The starting design was a 91-residue minibinder that laid two helices against the sulfur carrier protein ThiS from an Akkermansiaceae bacterium. All structures here were modelled, and every effect on binding was a computed judgment of the interface, not a measurement.

The target sequence was: MISASKISLIAKTARFPNNSLSGGNYFMKIHLNGNPHELEKPIHLADLLENIGFGGKPVVVELNEEAVFPRDYSKVIVEEGARVEVVTLAAGG

The starting binder was: NVEEEGGKLIVYATAYLVGGEPEYLVFEGPSKKEIKKSAEELLKLLSKAAKKYEEAVKEEDATEAEKEVLAYAKAYIEAIERLLKRLEAEQ

A model of the two together, with the target as the first chain:
């Protein structure tokens, strides 16, 4: 009853798939909503968001404490040690 | 409203979206202090983002998606501000 549509702070503690574990190598690490997240290489923010299931969704994203516009997602690179905060704004009911 | 479940507090903030149904923000933590801290952190993040998005709208340079994000962010900001007021005003 209370779990599916109530999401704002949960996004900060959400467990996201860690694709790097399936690859077995540790090329680089970032922080995603306070949790370690491993990447094979630097990627655009747009690609990270798509990989974690937020592609095309209304979200607020901070990269290293700077808000990033959706139009800039494909221009900004997520690199080693980056801190990414993603907050979903549309629960969808 | 404040609920307790298994030694954790669950607090709801209601966001009133223009033309839509209310949305509920849920904060969960071991105490009001932890919930207030989490709400303040989210408020800071959303306020910073909303300011940047408002600038784009004023310059008539915002996409449809950016306008939608701003509208949601504003509603959530108001909801969190009301929640923090309630938590501070508790007798």
């Amino acid at each position: 009853m209370i779990s599916a549509s109530k999401i704002s702070l949960i996004a900060k503690t959400a467990r996201f798939p860690n694709n790097s574990l399936s690859g077995g190598n540790y090329f680089m690490k970032i922080h995603l909503n306070g949790n370690p997240h491993e990447l094979e290489k630097p990627i655009h923010l747009a690609d990270l968001l798509e990989n974690i299931g937020f592609g095309g969704k209304p979200v607020v994203v901070e990269l290293n404490e700077e808000a990033v516009f959706p139009r800039d997602y494909s221009k900004v690179i997520v690199e080693e040690g980056a801190r990414v905060e993603v907050v979903t704004l549309a629960a969808g009911g | 409203n404040v609920e307790e479940e298994g030694g954790k507090l669950i607090v709801y903030a209601t966001a009133y979206l223009v033309g839509g149904e209310p949305e509920y923000l849920v904060f969960e933590g071991p105490s009001k202090k932890e919930i207030k801290k989490s709400a303040e952190e989210l408020l800071k993040l959303l306020s910073k983002a909303a300011k940047k998005y408002e600038e784009a709208v004023k310059e008539e340079d915002a996409t449809e998606a950016e306008k939608e994000v701003l509208a949601y962010a504003k509603a959530y900001i108001e909801a969190i501000e009301r929640l923090l007021k309630r938590l501070e005003a508790e007798q």

The binder's first helix covered a patch of ThiS strand residues, Val60, Glu62 and Val87, and ran on to the target's Glu65 to Phe69 loop. Its second helix reached target Pro58, Pro70 and Leu89. Binder Asp61, in the loop between the helices, and nearby Glu66 both formed salt bridges with target Arg71.

The first mutant combined Leu45His, Lys48Arg and Glu66Trp. Leu45 had covered the strand patch, Lys48 had hydrogen-bonded to the backbone of target Glu65, and Glu66 had met target Phe69, Pro70 and Arg71. The calculation disfavored it, so the starting design remained the reference, the best design so far and the basis for the next mutant. The complex could not be placed reliably. A polar group over the valines or a lost salt bridge might have been responsible, but the changes were not separated.

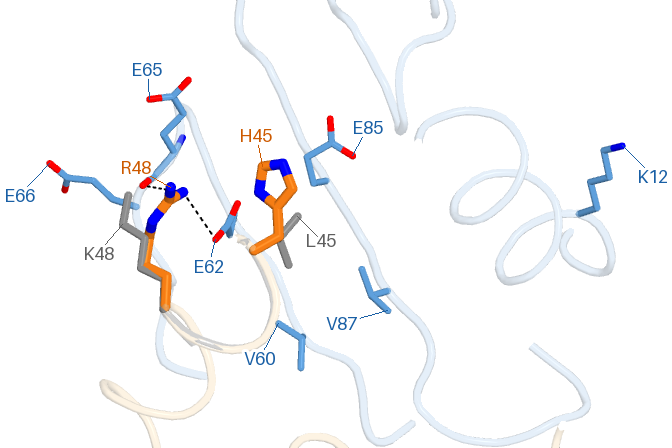
Leu45His and Lys48Arg are shown near target Val60, Glu62, Glu65 and Val87, with old side chains gray, new ones orange and target residues blue. These views use one predicted model apiece and draw its polar contacts as dashes; the text counts only contacts that most of the models share.

Tyr53Ile replaced a first-helix ring that lay against target Phe69 and Pro70. Predicted binding was about the same, and the reference stood. Isoleucine kept Phe69 but no longer reached Pro70, suggesting that this second contact contributed little.

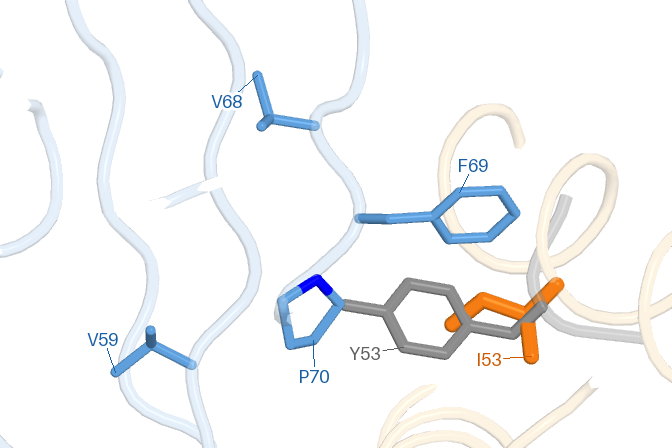
Tyr53Ile is shown beside target Val68, Phe69 and Pro70.

Next came Tyr12Leu, Leu45Val and Asp61Lys. Tyr12, on the second strand, had grazed target Ile2, Leu45 had covered the strand patch, and Asp61 had paired with target Arg71. The calculation was indifferent, and none was kept. Leu12 made no lasting contact, Val45 retained only target Glu62, and Lys61 lost the salt bridge while keeping a backbone hydrogen bond to Arg71. That bond needs no particular side chain, which may have softened the charge reversal.

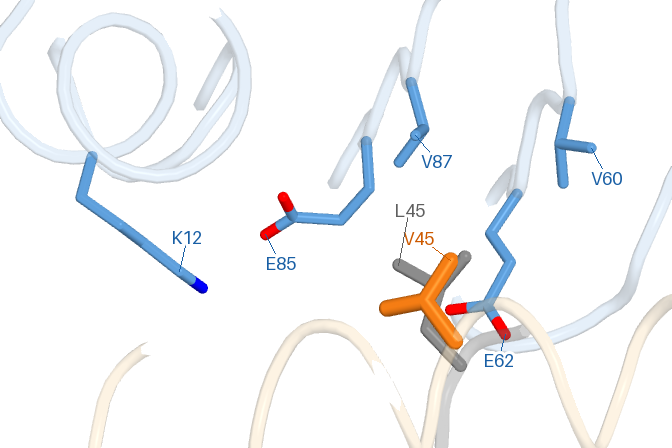
Leu45Val is shown with target Val60, Glu62 and Val87.

Glu28Tyr changed a third-strand residue that had no consistent partner on ThiS. The prediction hardly moved, and the change was dropped. Tyrosine found no partner either, as expected for a site outside the interface.

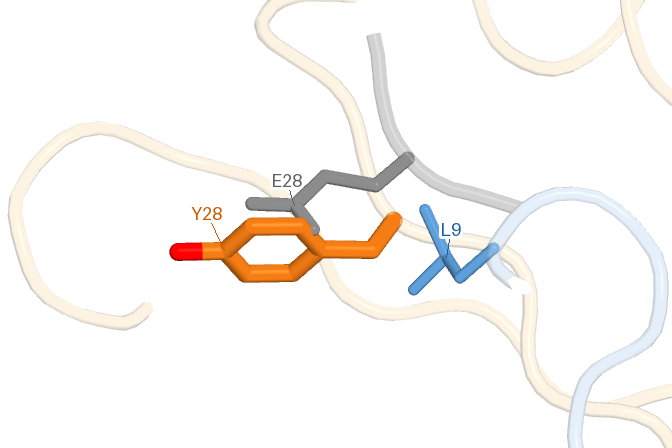
Glu28Tyr is shown with target Leu9.

Leu46Phe, Lys52Glu and Ala73Met were made together. On the first helix, Leu46 had rested on target Val60, while Lys52 had lain along target Ala67 and Phe69, hydrogen-bonding to the Ala67 backbone. Ala73, on the second, had just reached target Leu89. This was a far poorer predicted binder, with no trustworthy placement. The larger side chains may have crowded the interface, or the glutamate may have been repelled by the target's acidic loop.

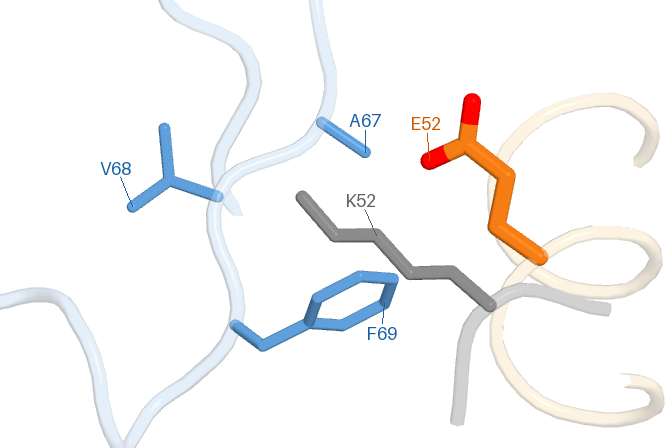
Lys52Glu is shown beside target Ala67, Val68 and Phe69.

On the third strand, Tyr24Arg was paired with Phe27Leu. Tyr24 had brushed target Ser5, and Phe27 had no regular contact. The pair came out level with the reference and was not retained. Arg24 brushed target Ser3 instead, Leu27 remained unengaged, and binder Leu45 slipped off target Val60 at no evident cost.

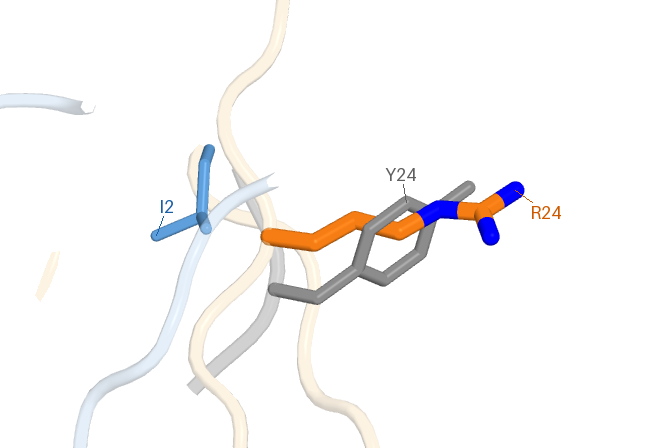
Tyr24Arg is shown with target Ile2.

Leu45Phe altered the first-helix residue lying over target Val60, Glu62 and Val87. It was favored by the calculation and became the reference. The ring kept those partners and added target Glu85, probably covering the strand surface more fully. Elsewhere, binder Leu25 met target Ile7, Tyr53 hydrogen-bonded to the backbone of target Val68, and Lys52 traded target Phe69 for a salt bridge with target Glu66. Binder Asp61 lost its salt bridge, so the gain came with wider adjustments.

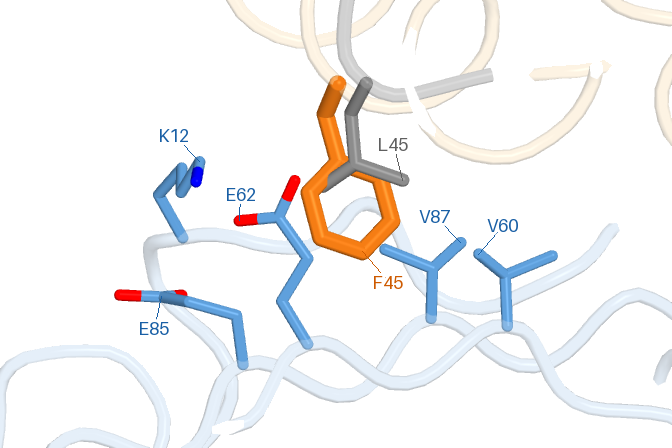
Leu45Phe is shown against target Val60, Glu62, Glu85 and Val87.

The next mutant carried Ala49Asp and Glu66Ala. Ala49, on the first helix, had lightly touched target Val60 and Ala67. Binder Glu66 had contacted target Phe69 and held Arg71 by a salt bridge and a hydrogen bond to its backbone. The calculation strongly disfavored the pair and gave no dependable arrangement. Alanine could not make those polar bonds, and aspartate put a charge beside a valine; either could have done the damage.

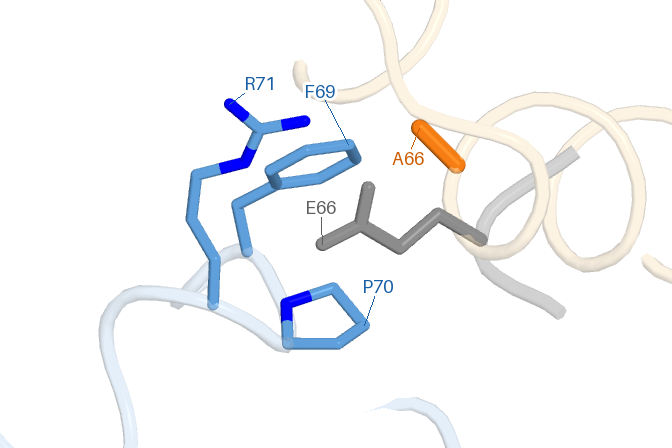
Glu66Ala is shown near target Phe69, Pro70 and Arg71, with the mutant laid onto the earlier design's pose.

Tyr12Leu was then tried alone, with the tyrosine now skimming target Ile7. It made no appreciable difference to predicted binding and was set aside. Leu12 had no stable contact and binder Leu25 also left Ile7, which suggested that this edge mattered little.

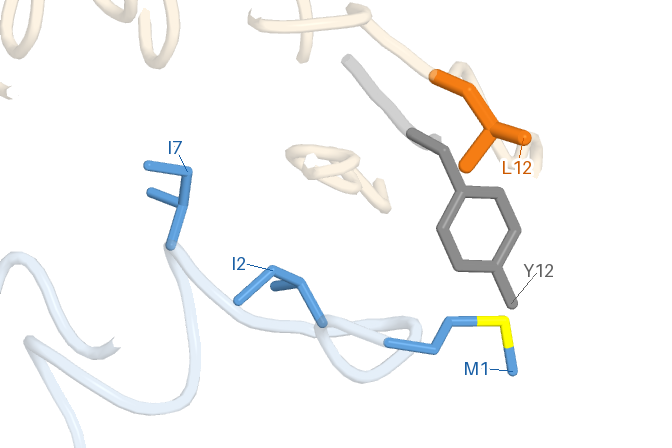
Tyr12Leu is shown with target Met1, Ile2 and Ile7.

Leu25Phe enlarged the third-strand residue resting on target Ile7. The mutant was neither a better nor a poorer predicted binder, so leucine stayed. Despite its size, the ring made only glancing contact with Ile7.

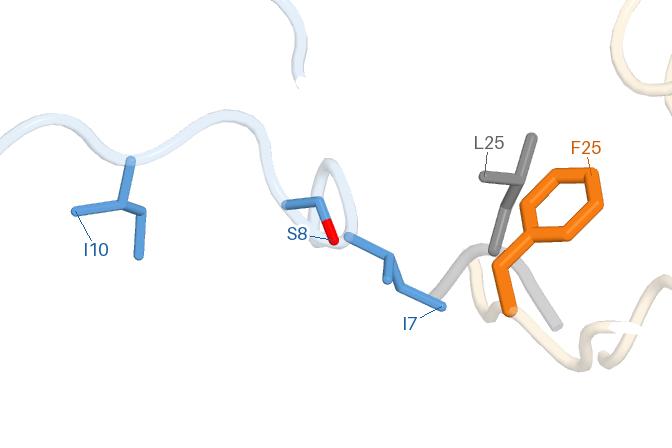
Leu25Phe is shown near target Ile7, Ser8 and Ile10.

Glu3Leu replaced a first-strand residue in faint contact with target Met1. The calculation showed no preference, leaving the reference in place. Leu3 held nothing steadily, while binder Glu23 gained a hydrogen bond to the backbone of target Gly92 and Leu25 lost target Ile7.

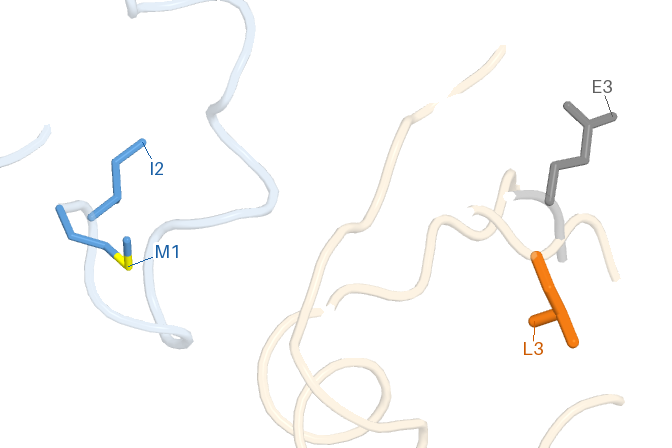
Glu3Leu is shown with target Met1 and Ile2.

Lys48Met changed a first-helix lysine that now formed a salt bridge with target Glu62 as well as its bond to the Glu65 backbone. The result was a poorer predicted binder whose position on ThiS was uncertain. Methionine is similar in length but uncharged, so losing the amino group beside this acidic stretch was the likely cause.

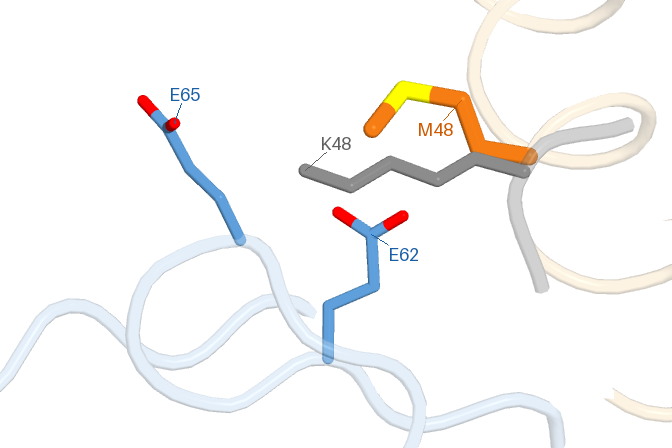
Lys48Met is shown beside target Glu62 and Glu65.

Glu3Asn returned to the glutamate that grazed target Met1. Computed binding was essentially unchanged, and glutamate was kept. Asparagine found no steady partner, the binder shifted, and its Leu25 came away from target Ile7, again pointing to a dispensable edge.

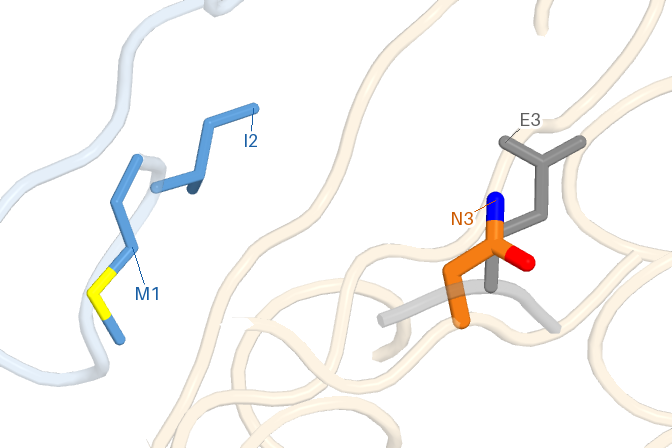
Glu3Asn is shown with target Met1 and Ile2.

In the loop between the helices, Glu60Pro replaced a residue that lay against target Arg71 and formed a salt bridge with it. The calculation favored this mutant, making it the reference. Proline itself made no lasting contact, but the binder resettled. Its Ala49 met target Val60, Lys52 regained target Phe69, and the Ala56 backbone hydrogen-bonded to target Arg71. Binder Leu25, Leu46 and Lys48 lost their links to target Ile7, Val60 and Glu65, respectively. Proline restricts the backbone, so it may have acted by shaping the loop.

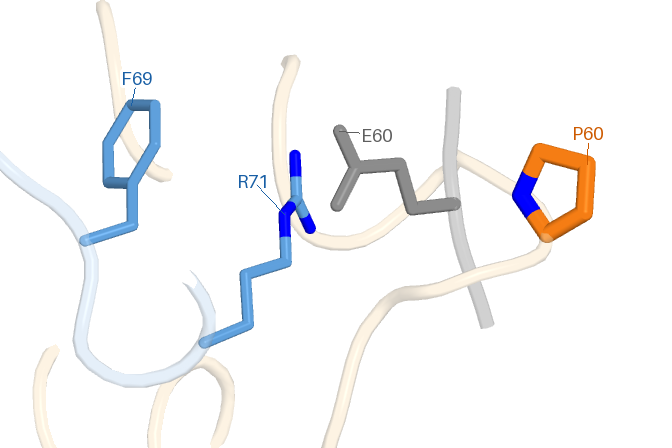
Glu60Pro is shown near target Phe69 and Arg71.

Glu66Asp and Tyr76Phe both fell on the second helix. Binder Glu66 now touched target Phe69, Pro70 and Arg71, bonding to the Arg71 backbone without a salt bridge. Tyr76 lay on target Leu89 and hydrogen-bonded to its backbone. This was a better predicted binder, and both changes were carried forward. Asp66 gave up Phe69 and Pro70 but kept the backbone bond and formed the salt bridge, while Phe76 stayed on Leu89 without a hydrogen bond. Binder Leu46 took over from Ala49 on target Val60, Lys52 gained target Ala67, and Thr63 reached target Arg71. The shorter acid may have fitted the arginine better, though neither change was tested alone.

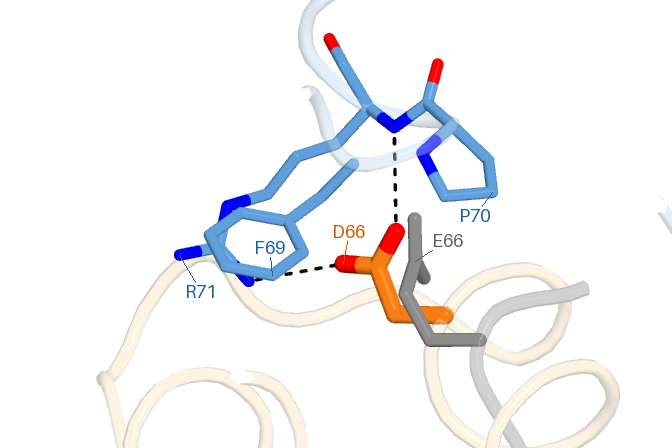
Glu66Asp is shown with target Phe69, Pro70 and Arg71.

Tyr24Glu, Lys48Arg and Ala49Asn followed. Tyr24 had no consistent contact, Lys48 was paired with target Glu62, and Ala49 only skimmed target Val60. Favored by the calculation, the trio entered the reference. Glu24 brushed target Ser5 and Lys6, Arg48 preserved the salt bridge, and Asn49 settled against Val60 and Glu62, hydrogen-bonding to the latter. That new bond was a plausible contributor, but the credit belonged to the set.

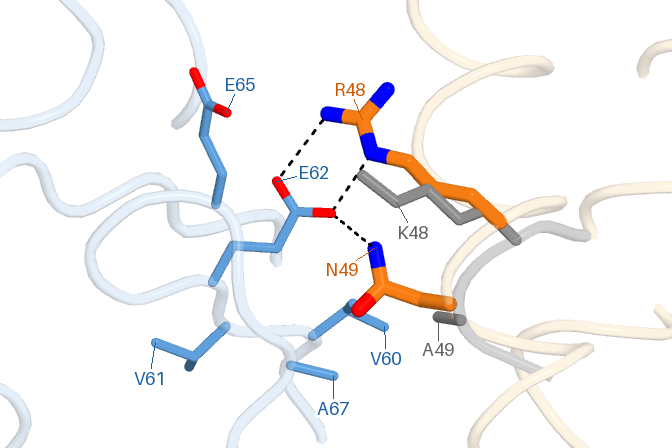
Ala49Asn and Lys48Arg are shown near target Val60, Glu62, Glu65 and Ala67.

Asn49Tyr then put an aromatic ring in place of the amide that touched target Val60 and bonded to Glu62. The calculation disfavored it by a wide margin. Tyrosine contacted target Val60 and Ala67 but lost Glu62, and the binder moved. Its Phe27, Lys52 and Thr63 left target Leu9, Phe69 and Arg71, while its Leu42 and Val69 picked up target Ile7 and Pro70. The ring was probably too bulky for the helix to stay seated as before.

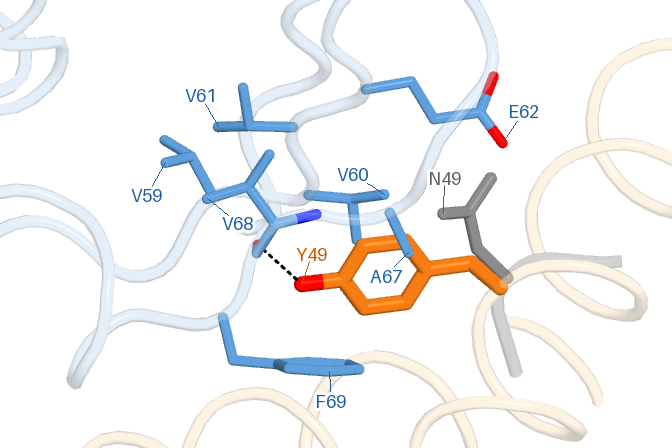
Asn49Tyr is shown among target Val60, Glu62, Ala67 and Phe69.

Phe45Val was combined with Lys52Glu. Phe45 had spanned target Val60, Glu62, Glu85 and Val87, and Lys52 had lain along target Ala67 and Phe69. A poorer predicted binder resulted, and the reference held. Val45 scarcely reached Glu62 and Val87, Glu52 kept the lysine's partners, and binder Phe27 lost target Leu9. Reduced coverage of the strands seemed a likely reason, although the charge reversal could also have contributed.

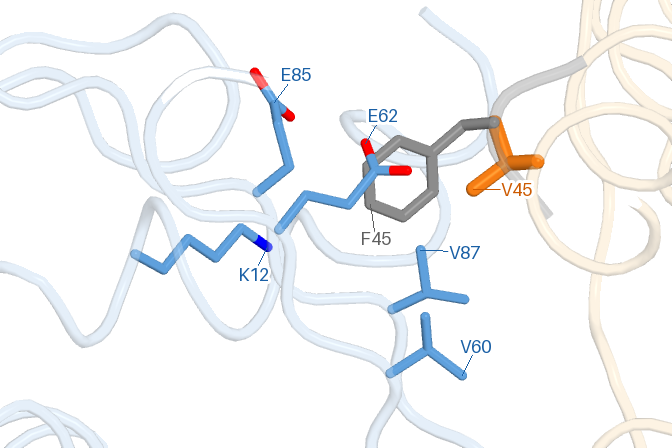
Phe45Val is shown against target Val60, Glu62, Glu85 and Val87.

Glu4Val changed a first-strand residue with no regular contact on ThiS. The calculation rated it about equal to the reference, and it was not adopted. Valine likewise stayed clear of the target.

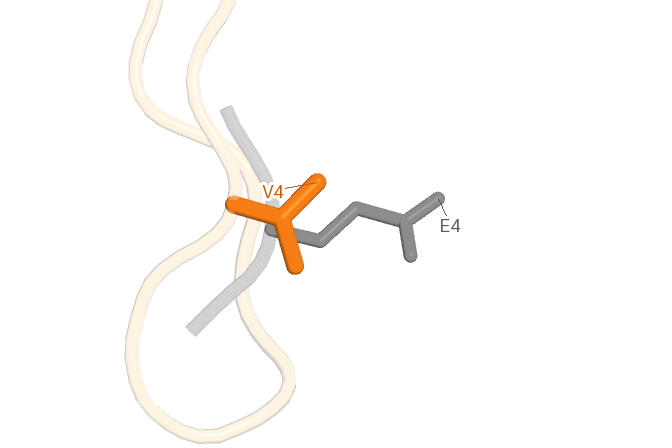
Glu4Val is shown with no target residue close enough to be drawn.

The best design overall was a far better predicted binder than the start, with a confidently modelled interface. It carried Tyr24Glu, Leu45Phe, Lys48Arg, Ala49Asn, Glu60Pro, Glu66Asp and Tyr76Phe.

Its sequence was: NVEEEGGKLIVYATAYLVGGEPEELVFEGPSKKEIKKSAEELLKFLSRNAKKYEEAVKEPDATEADKEVLAYAKAFIEAIERLLKRLEAEQ

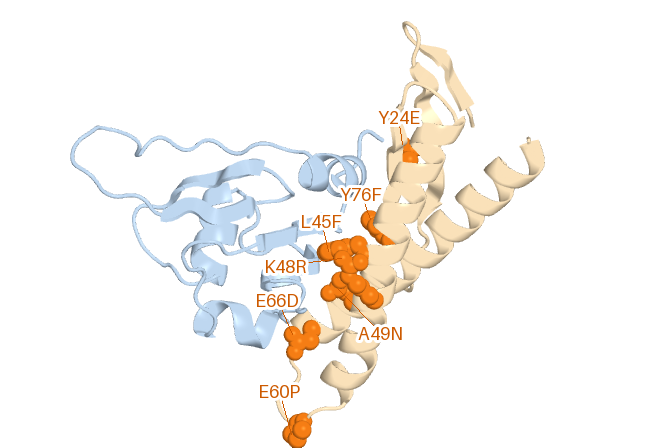
The whole final complex is shown with the target pale blue, the binder pale orange and side chains that differ from the start as orange spheres.

Against ThiS, the predictions favored a first helix matched to the mixed hydrophobic and acidic patch around target Val60, Glu62 and Val87. That meant phenylalanine at binder position 45, flanked by leucines at 42 and 46, a positive side chain at 48, and a compact neutral one at 49, where asparagine could bond to Glu62. Binder residues 52, 53 and 56 covered target Phe69, and rings at 72 and 76 covered target Leu89, with no hydroxyl needed at 76. Around target Arg71, the favored arrangement had an acid at binder position 66, aspartate in the best design, and proline at 60 in the adjoining loop.

The predictions argued against removing the charge at binder position 48 or placing a large ring at 49. Acids at 49 or 52 and loss of the acid at 66 also appeared only in disfavored mutants, though always alongside other changes. Changes confined to the binder's strands made little difference, and every predicted gain involved the two helices or the loop between them.